# Substitutions in a nanobody modelled against a lipocalin-like protein

The target is a lipocalin-like domain-containing protein from Chitinophagaceae, possibly a single domain of it.

Target sequence: MNKIVGFLLLCCTFFACSKADMGGNMPHFSEGTYSGTFQRQNLTSSAGSAITLNFSAGNWHGSSTINKYPALCEGTYMMTSSTISFVNTCTWAPDFDWSLILEGTYEMTSYGDTIVLSKQQNMNTIDIYKLKRM

Starting nanobody, numbered sequentially along the chain like the target: EVQLVESGGGLVQPGGSLRLSCAASGSLFNFVNMAWYRQAPGKGRELVAGIRKNGILDYADSVKGRFTISRDNAKNTLYLQMNSLRPEDTAVYYCAFSRINLERATLDVYWGQGTLVTVSS

All structures and binding effects described here are computed predictions, not measurements.

## Design 1: E103Q + R104Q

E103Q + R104Q leaves predicted affinity about the same as in the starting nanobody. The substitutions replace neighbouring, oppositely charged CDR3 residues with neutral glutamines. The model cannot place the binder reliably either before or after the change, so no contacts can be compared. The starting sequence remains the best design so far.

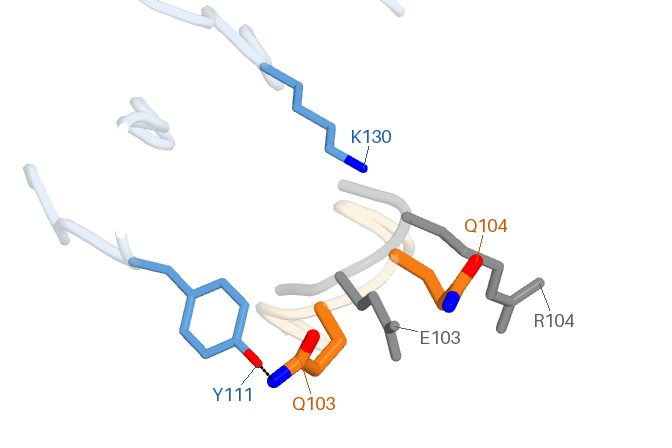
Binder substitutions E103Q + R104Q are shown with target Y111 and K130, with old side chains in gray, new ones in orange and target residues in blue. Dashes in these pictures mark polar contacts in a single prediction; the text counts only contacts that most of the models share.

## Design 2: G50S + I100V

With G50S + I100V, the nanobody is less likely to bind, by the model. G50S adds a small polar side chain in CDR2, while I100V shortens a hydrophobic one in CDR3. The binding position remains uncertain, and the loss cannot be assigned to either substitution. Neither is kept.

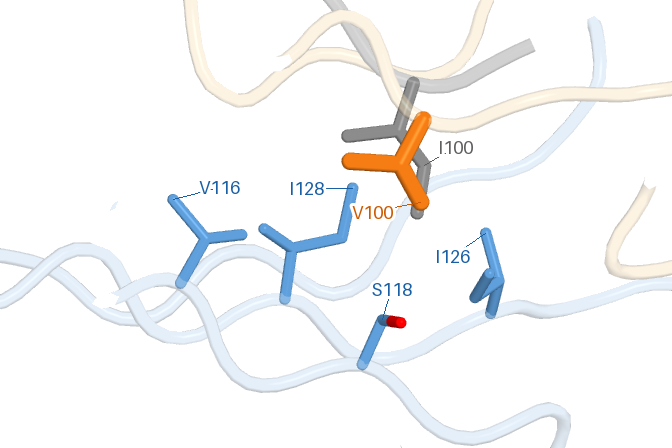
Binder substitution I100V is shown with target V116, S118, I126 and I128.

## Design 3: A105E + T106D

A105E + T106D is predicted to be damaging. It puts adjacent negative charges into CDR3 in place of small, neutral residues. Burying such charges can be costly, but without a dependable model of the complex there are no contacts to support that explanation. The starting sequence is retained.

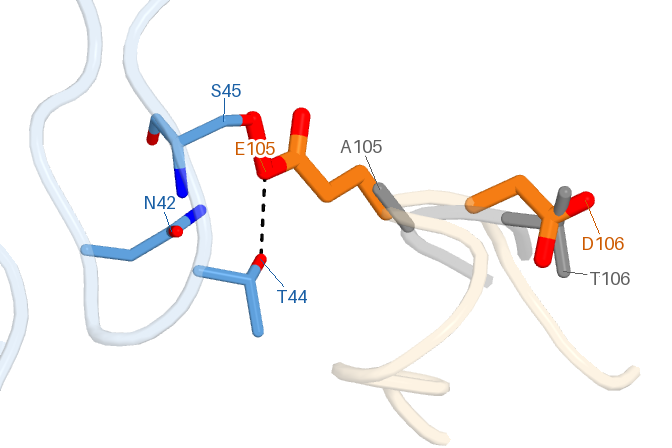
Binder substitutions A105E + T106D are shown with target N42, T44 and S45, with the old binder laid onto the new pose.

## Design 4: L107A

Predicted affinity rises with L107A. This CDR3 substitution cuts the side chain back to a methyl group, and the previously uncertain complex now has a defined arrangement, in which binder A107 makes a backbone hydrogen bond with Q41 on a target strand. Such a bond needs no particular binder side chain, so the inference is that removing bulk helps the loop settle against the target. L107A is carried forward.

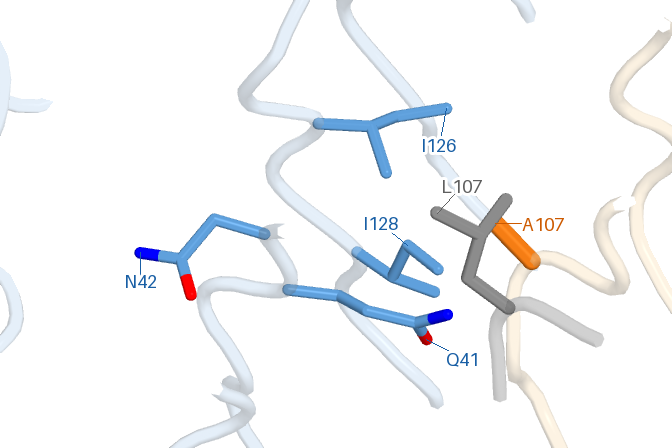
Binder substitution L107A is shown with target Q41, N42, I126 and I128.

## Design 5: V32I

V32I, added to the L107A design, is predicted to be advantageous. In CDR1, binder V32 only grazes target Q120 and I126, whereas the longer I32 rests against I126. Nearby, binder N33 exchanges a hydrogen bond to the backbone of target M123 for one to target Q120. The gain may come from the closer hydrophobic contact, the repositioning of its polar neighbour, or both. This becomes the best design so far.

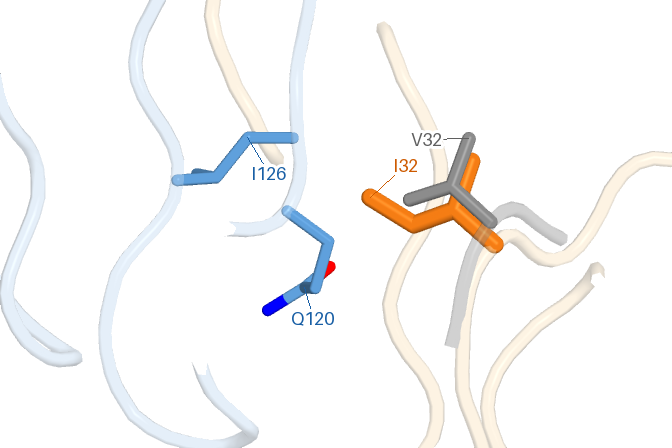
Binder substitution V32I is shown with target Q120 and I126.

## Design 6: I100V

I100V on its own makes predicted affinity fall sharply. In the best design so far, I100 of CDR3 lies against target I128, a hydrophobic strand residue. Valine is only a methylene group smaller, yet the model no longer finds a reliable placement for the binder. The full reach of isoleucine appears to matter here, which agrees with design 2 without excluding a contribution from G50S there. I100 is retained.

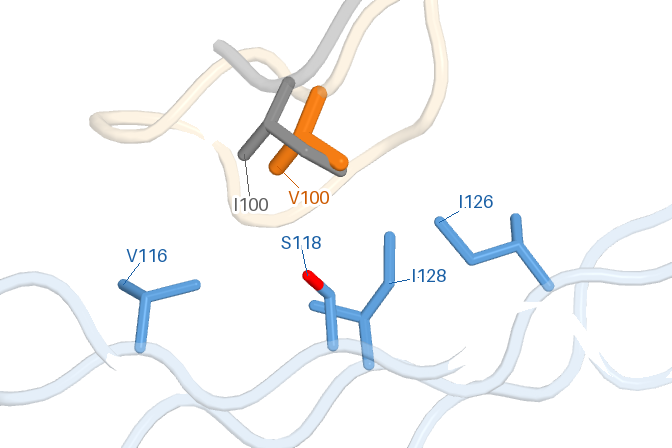
Binder substitution I100V is shown with target V116, S118, I126 and I128.

## Design 7: R104L + A105G

The nanobody carrying R104L + A105G is more likely to bind, by the model. In CDR3, R104 has no persistent partner on the target, and its replacement L104 only brushes target K130. Binder A105 makes a backbone hydrogen bond with target Q39 and lies against K130, whereas G105 has just marginal contact with target Q39, I128 and K130.

The new interactions appear elsewhere in the loop. Binder L102 gains backbone hydrogen bonds with target Y111 and K130, while binder E103 stops resting on Y111. Glycine may allow a more suitable backbone conformation, and removing arginine may relieve repulsion near the target lysine, but these effects cannot be separated. Both substitutions are carried forward.

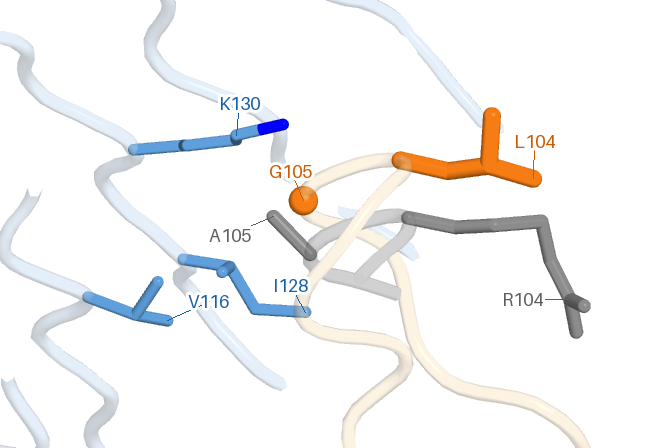
Binder substitutions R104L + A105G are shown with target V116, I128 and K130.

## Design 8: A35L

A35L lowers predicted affinity. Binder A35, in CDR1, makes only slight contact with M123 in a target loop, and leucine makes no more despite its size. Meanwhile, binder N33 loses its packing against M123, and framework residue Y37 loses its hydrogen bond to target N124. The larger side chain seems to disturb its neighbours without finding a useful place of its own, so alanine stays.

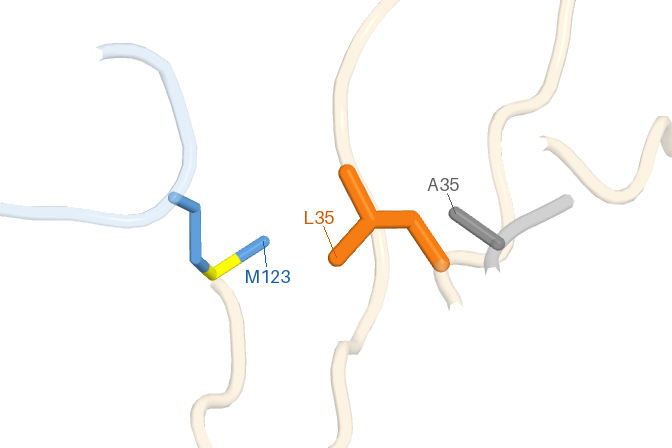
Binder substitution A35L is shown with target M123.

## Design 9: D58S

D58S is predicted to be severely damaging. Binder D58, in CDR2, sits against target M123, and with serine the position of the whole binder becomes uncertain. That contact alone hardly explains so large an effect, since methionine offers no partner for a negative charge. Aspartate might also support the binder's own local structure, though this is conjecture. D58 is kept.

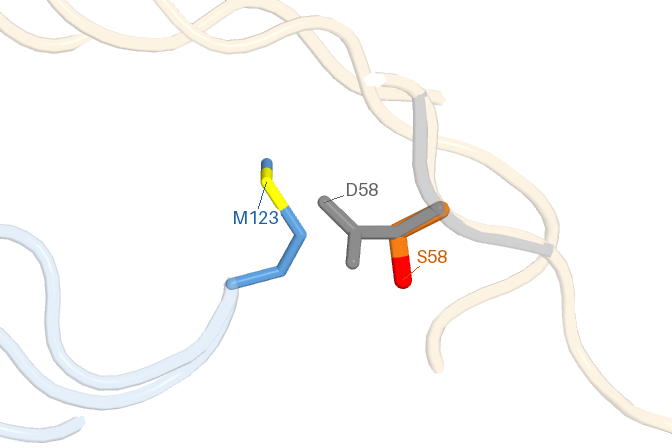
Binder substitution D58S is shown with target M123, with the variant laid onto the earlier design's pose.

## Design 10: L102W

Predicted affinity drops steeply with L102W. Binder L102, in CDR3, fits against target strand residues T109, Y111 and V116 and makes backbone hydrogen bonds with target Y111 and K130. Tryptophan covers the same residues and keeps the bond to K130, but the bond to Y111 disappears and the binder shifts. The patch probably accepts a branched aliphatic side chain more easily than a large, rigid ring system. Leucine is retained.

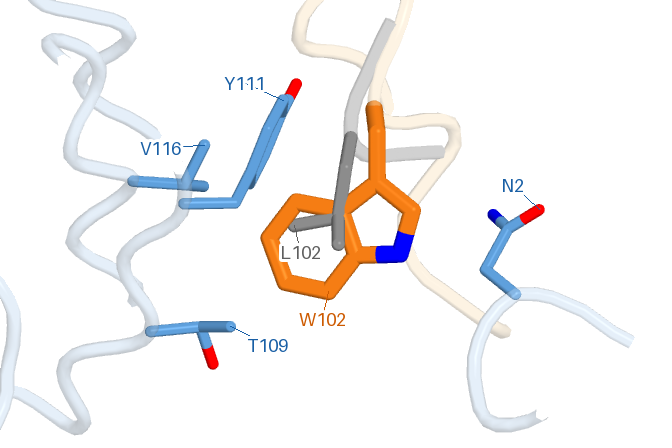
Binder substitution L102W is shown with target N2, T109, Y111 and V116.

## Design 11: A107L

A107L, which restores the starting residue in CDR3, makes the nanobody much less likely to bind, by the model. Binder L107 keeps the backbone hydrogen bond with target Q41 and adds packing against target Q41 and I126. However, binder I100 loses its contact with target S118, and binder L102 loses its backbone bonds with target Y111 and K130.

Together with design 4, this suggests that bulk at binder position 107 keeps the rest of the loop from lying well against the target. Added local contact can therefore come with a poorer predicted interface overall. A107 stays.

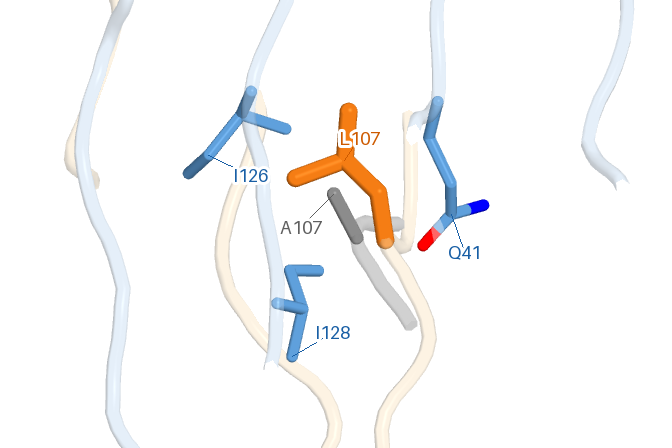
Binder substitution A107L is shown with target Q41, I126 and I128.

## Design 12: I32S

I32S is predicted to be tolerated, with little change from the best design so far. The packing of CDR1 residue I32 against target I126 is lost, and serine finds no lasting contact in its place. That packing is thus dispensable in this background, which cautions against crediting it alone for the gain in design 5. As serine offers no clear advantage, I32 is retained.

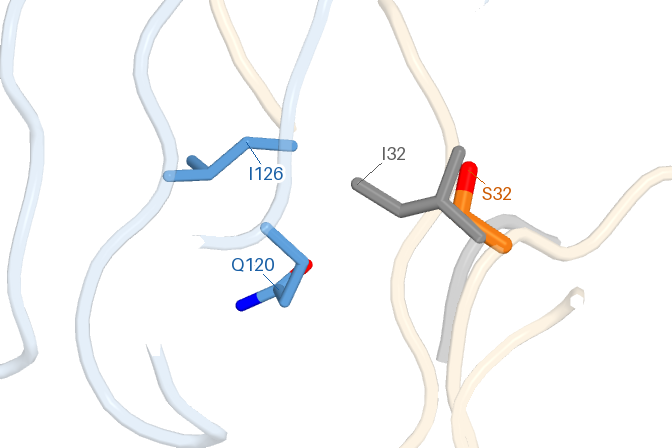
Binder substitution I32S is shown with target Q120 and I126.

## Design 13: G105N

G105N brings a large fall in predicted affinity. Binder G105, in CDR3, passes lightly over target Q39, I128 and K130, and with asparagine the complex can no longer be modelled with confidence. Alanine is compatible with a defined complex at this position, whereas glutamate is part of the unfavorable pair in design 3. A reasonable inference is that there is little room for a larger polar side chain. Glycine is kept.

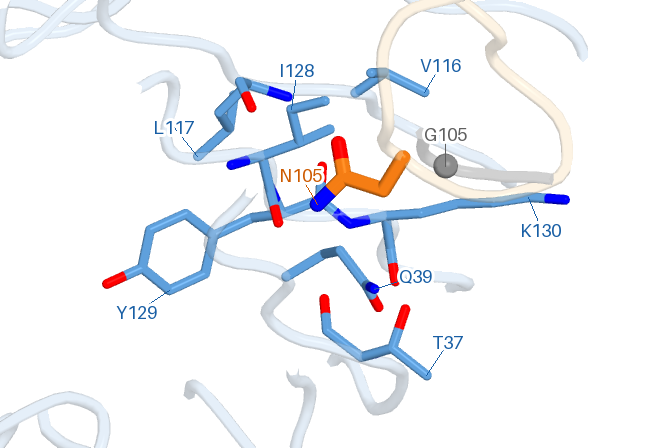
Binder substitution G105N is shown with target T37, Q39, V116, L117, I128, Y129 and K130, with the variant laid onto the earlier design's pose.

## Design 14: R52Y + L104F

R52Y + L104F is predicted to be advantageous. In CDR2, R52 lies against target Q120 and hydrogen-bonds to its backbone. Y52 spreads across target Q120, N122 and M123 and bonds to the backbone of M123 instead. In CDR3, F104 makes only the same glancing contact with target K130 as L104.

Binder A35 now packs against target M123, while binder I32, D58 and I100 lose their packing against target I126, M123 and S118, respectively. The contacts point to tyrosine, whose broad ring and hydroxyl suit a partly polar surface, as the likelier source of the gain, although neither substitution is tested alone. Both are carried forward.

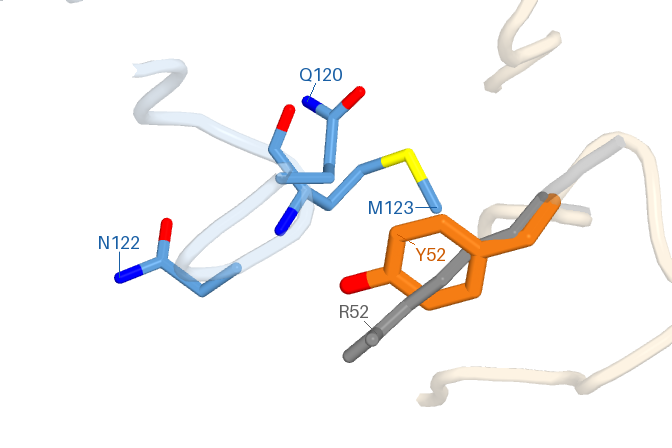
Binder substitution R52Y is shown with target Q120, N122 and M123, with the old binder laid onto the new pose.

## Design 15: N33I + Y52L

With N33I + Y52L, the model makes binding far less likely. In CDR1, I33 lies against target Q120 and M123 but cannot reproduce the hydrogen bond from N33 to Q120. In CDR2, L52 also contacts target Q120 and M123, but lacks tyrosine's contact with N122 and its bond to the M123 backbone. Packing against M123 returns for binder D58 and is lost for binder A35.

Hydrophobic contact alone appears insufficient in this region, though the loss cannot be divided between the substitutions. Neither is adopted.

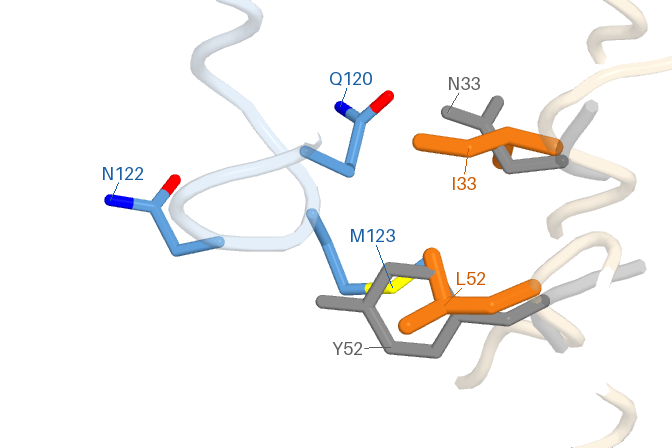
Binder substitutions N33I + Y52L are shown with target Q120, N122 and M123.

## The resulting nanobody

Design 14 is the best overall, differing from the start by V32I + R52Y + R104F + A105G + L107A. It is predicted to bind far better than the starting nanobody, and its interface is modelled with confidence.

Final sequence: EVQLVESGGGLVQPGGSLRLSCAASGSLFNFINMAWYRQAPGKGRELVAGIYKNGILDYADSVKGRFTISRDNAKNTLYLQMNSLRPEDTAVYYCAFSRINLEFGTADVYWGQGTLVTVSS

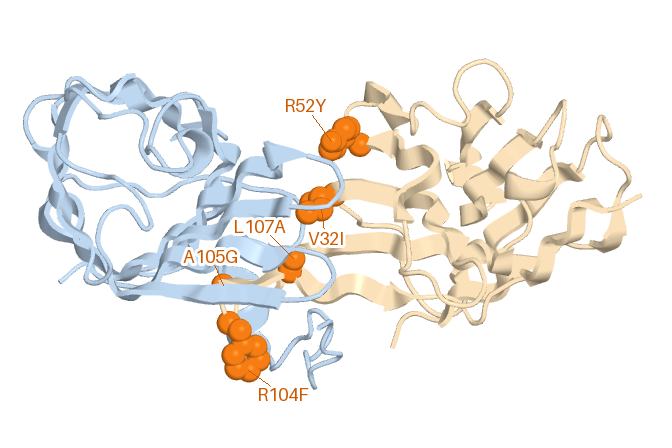
The whole final complex is shown with the target in pale blue, the binder in pale orange and the side chains that differ from the start as orange spheres.

## What the target asks of a binder

Along the target's strands, the predictions favor a CDR3 that combines closely sized aliphatic side chains with backbone hydrogen bonds. Binder I100 rests on target I128, and binder L102 on target T109, Y111 and V116. Backbone bonds link binder L102, E103 and A107 to target Y111, K130 and Q41, respectively. Small residues are favored at binder positions 105 and 107, apparently so that the loop can lie close.

From target Q120 to N124, the predictions favor packing combined with polar interactions. Binder N33 and Y52 hydrogen-bond to target Q120 and the M123 backbone, respectively, and join binder A35 and framework L47 around M123. Framework Y37 bonds to target N124 and, with framework W111, lies against target L43. Binder position 32, which ends up against target Q120, appears more permissive, and position 104 makes little direct contact.

The changes to avoid in the binder, on these predictions, are shortening I100, replacing D58 with serine, adding bulk at A35, L102, G105 or A107, and exchanging N33 and Y52 together for purely hydrophobic residues.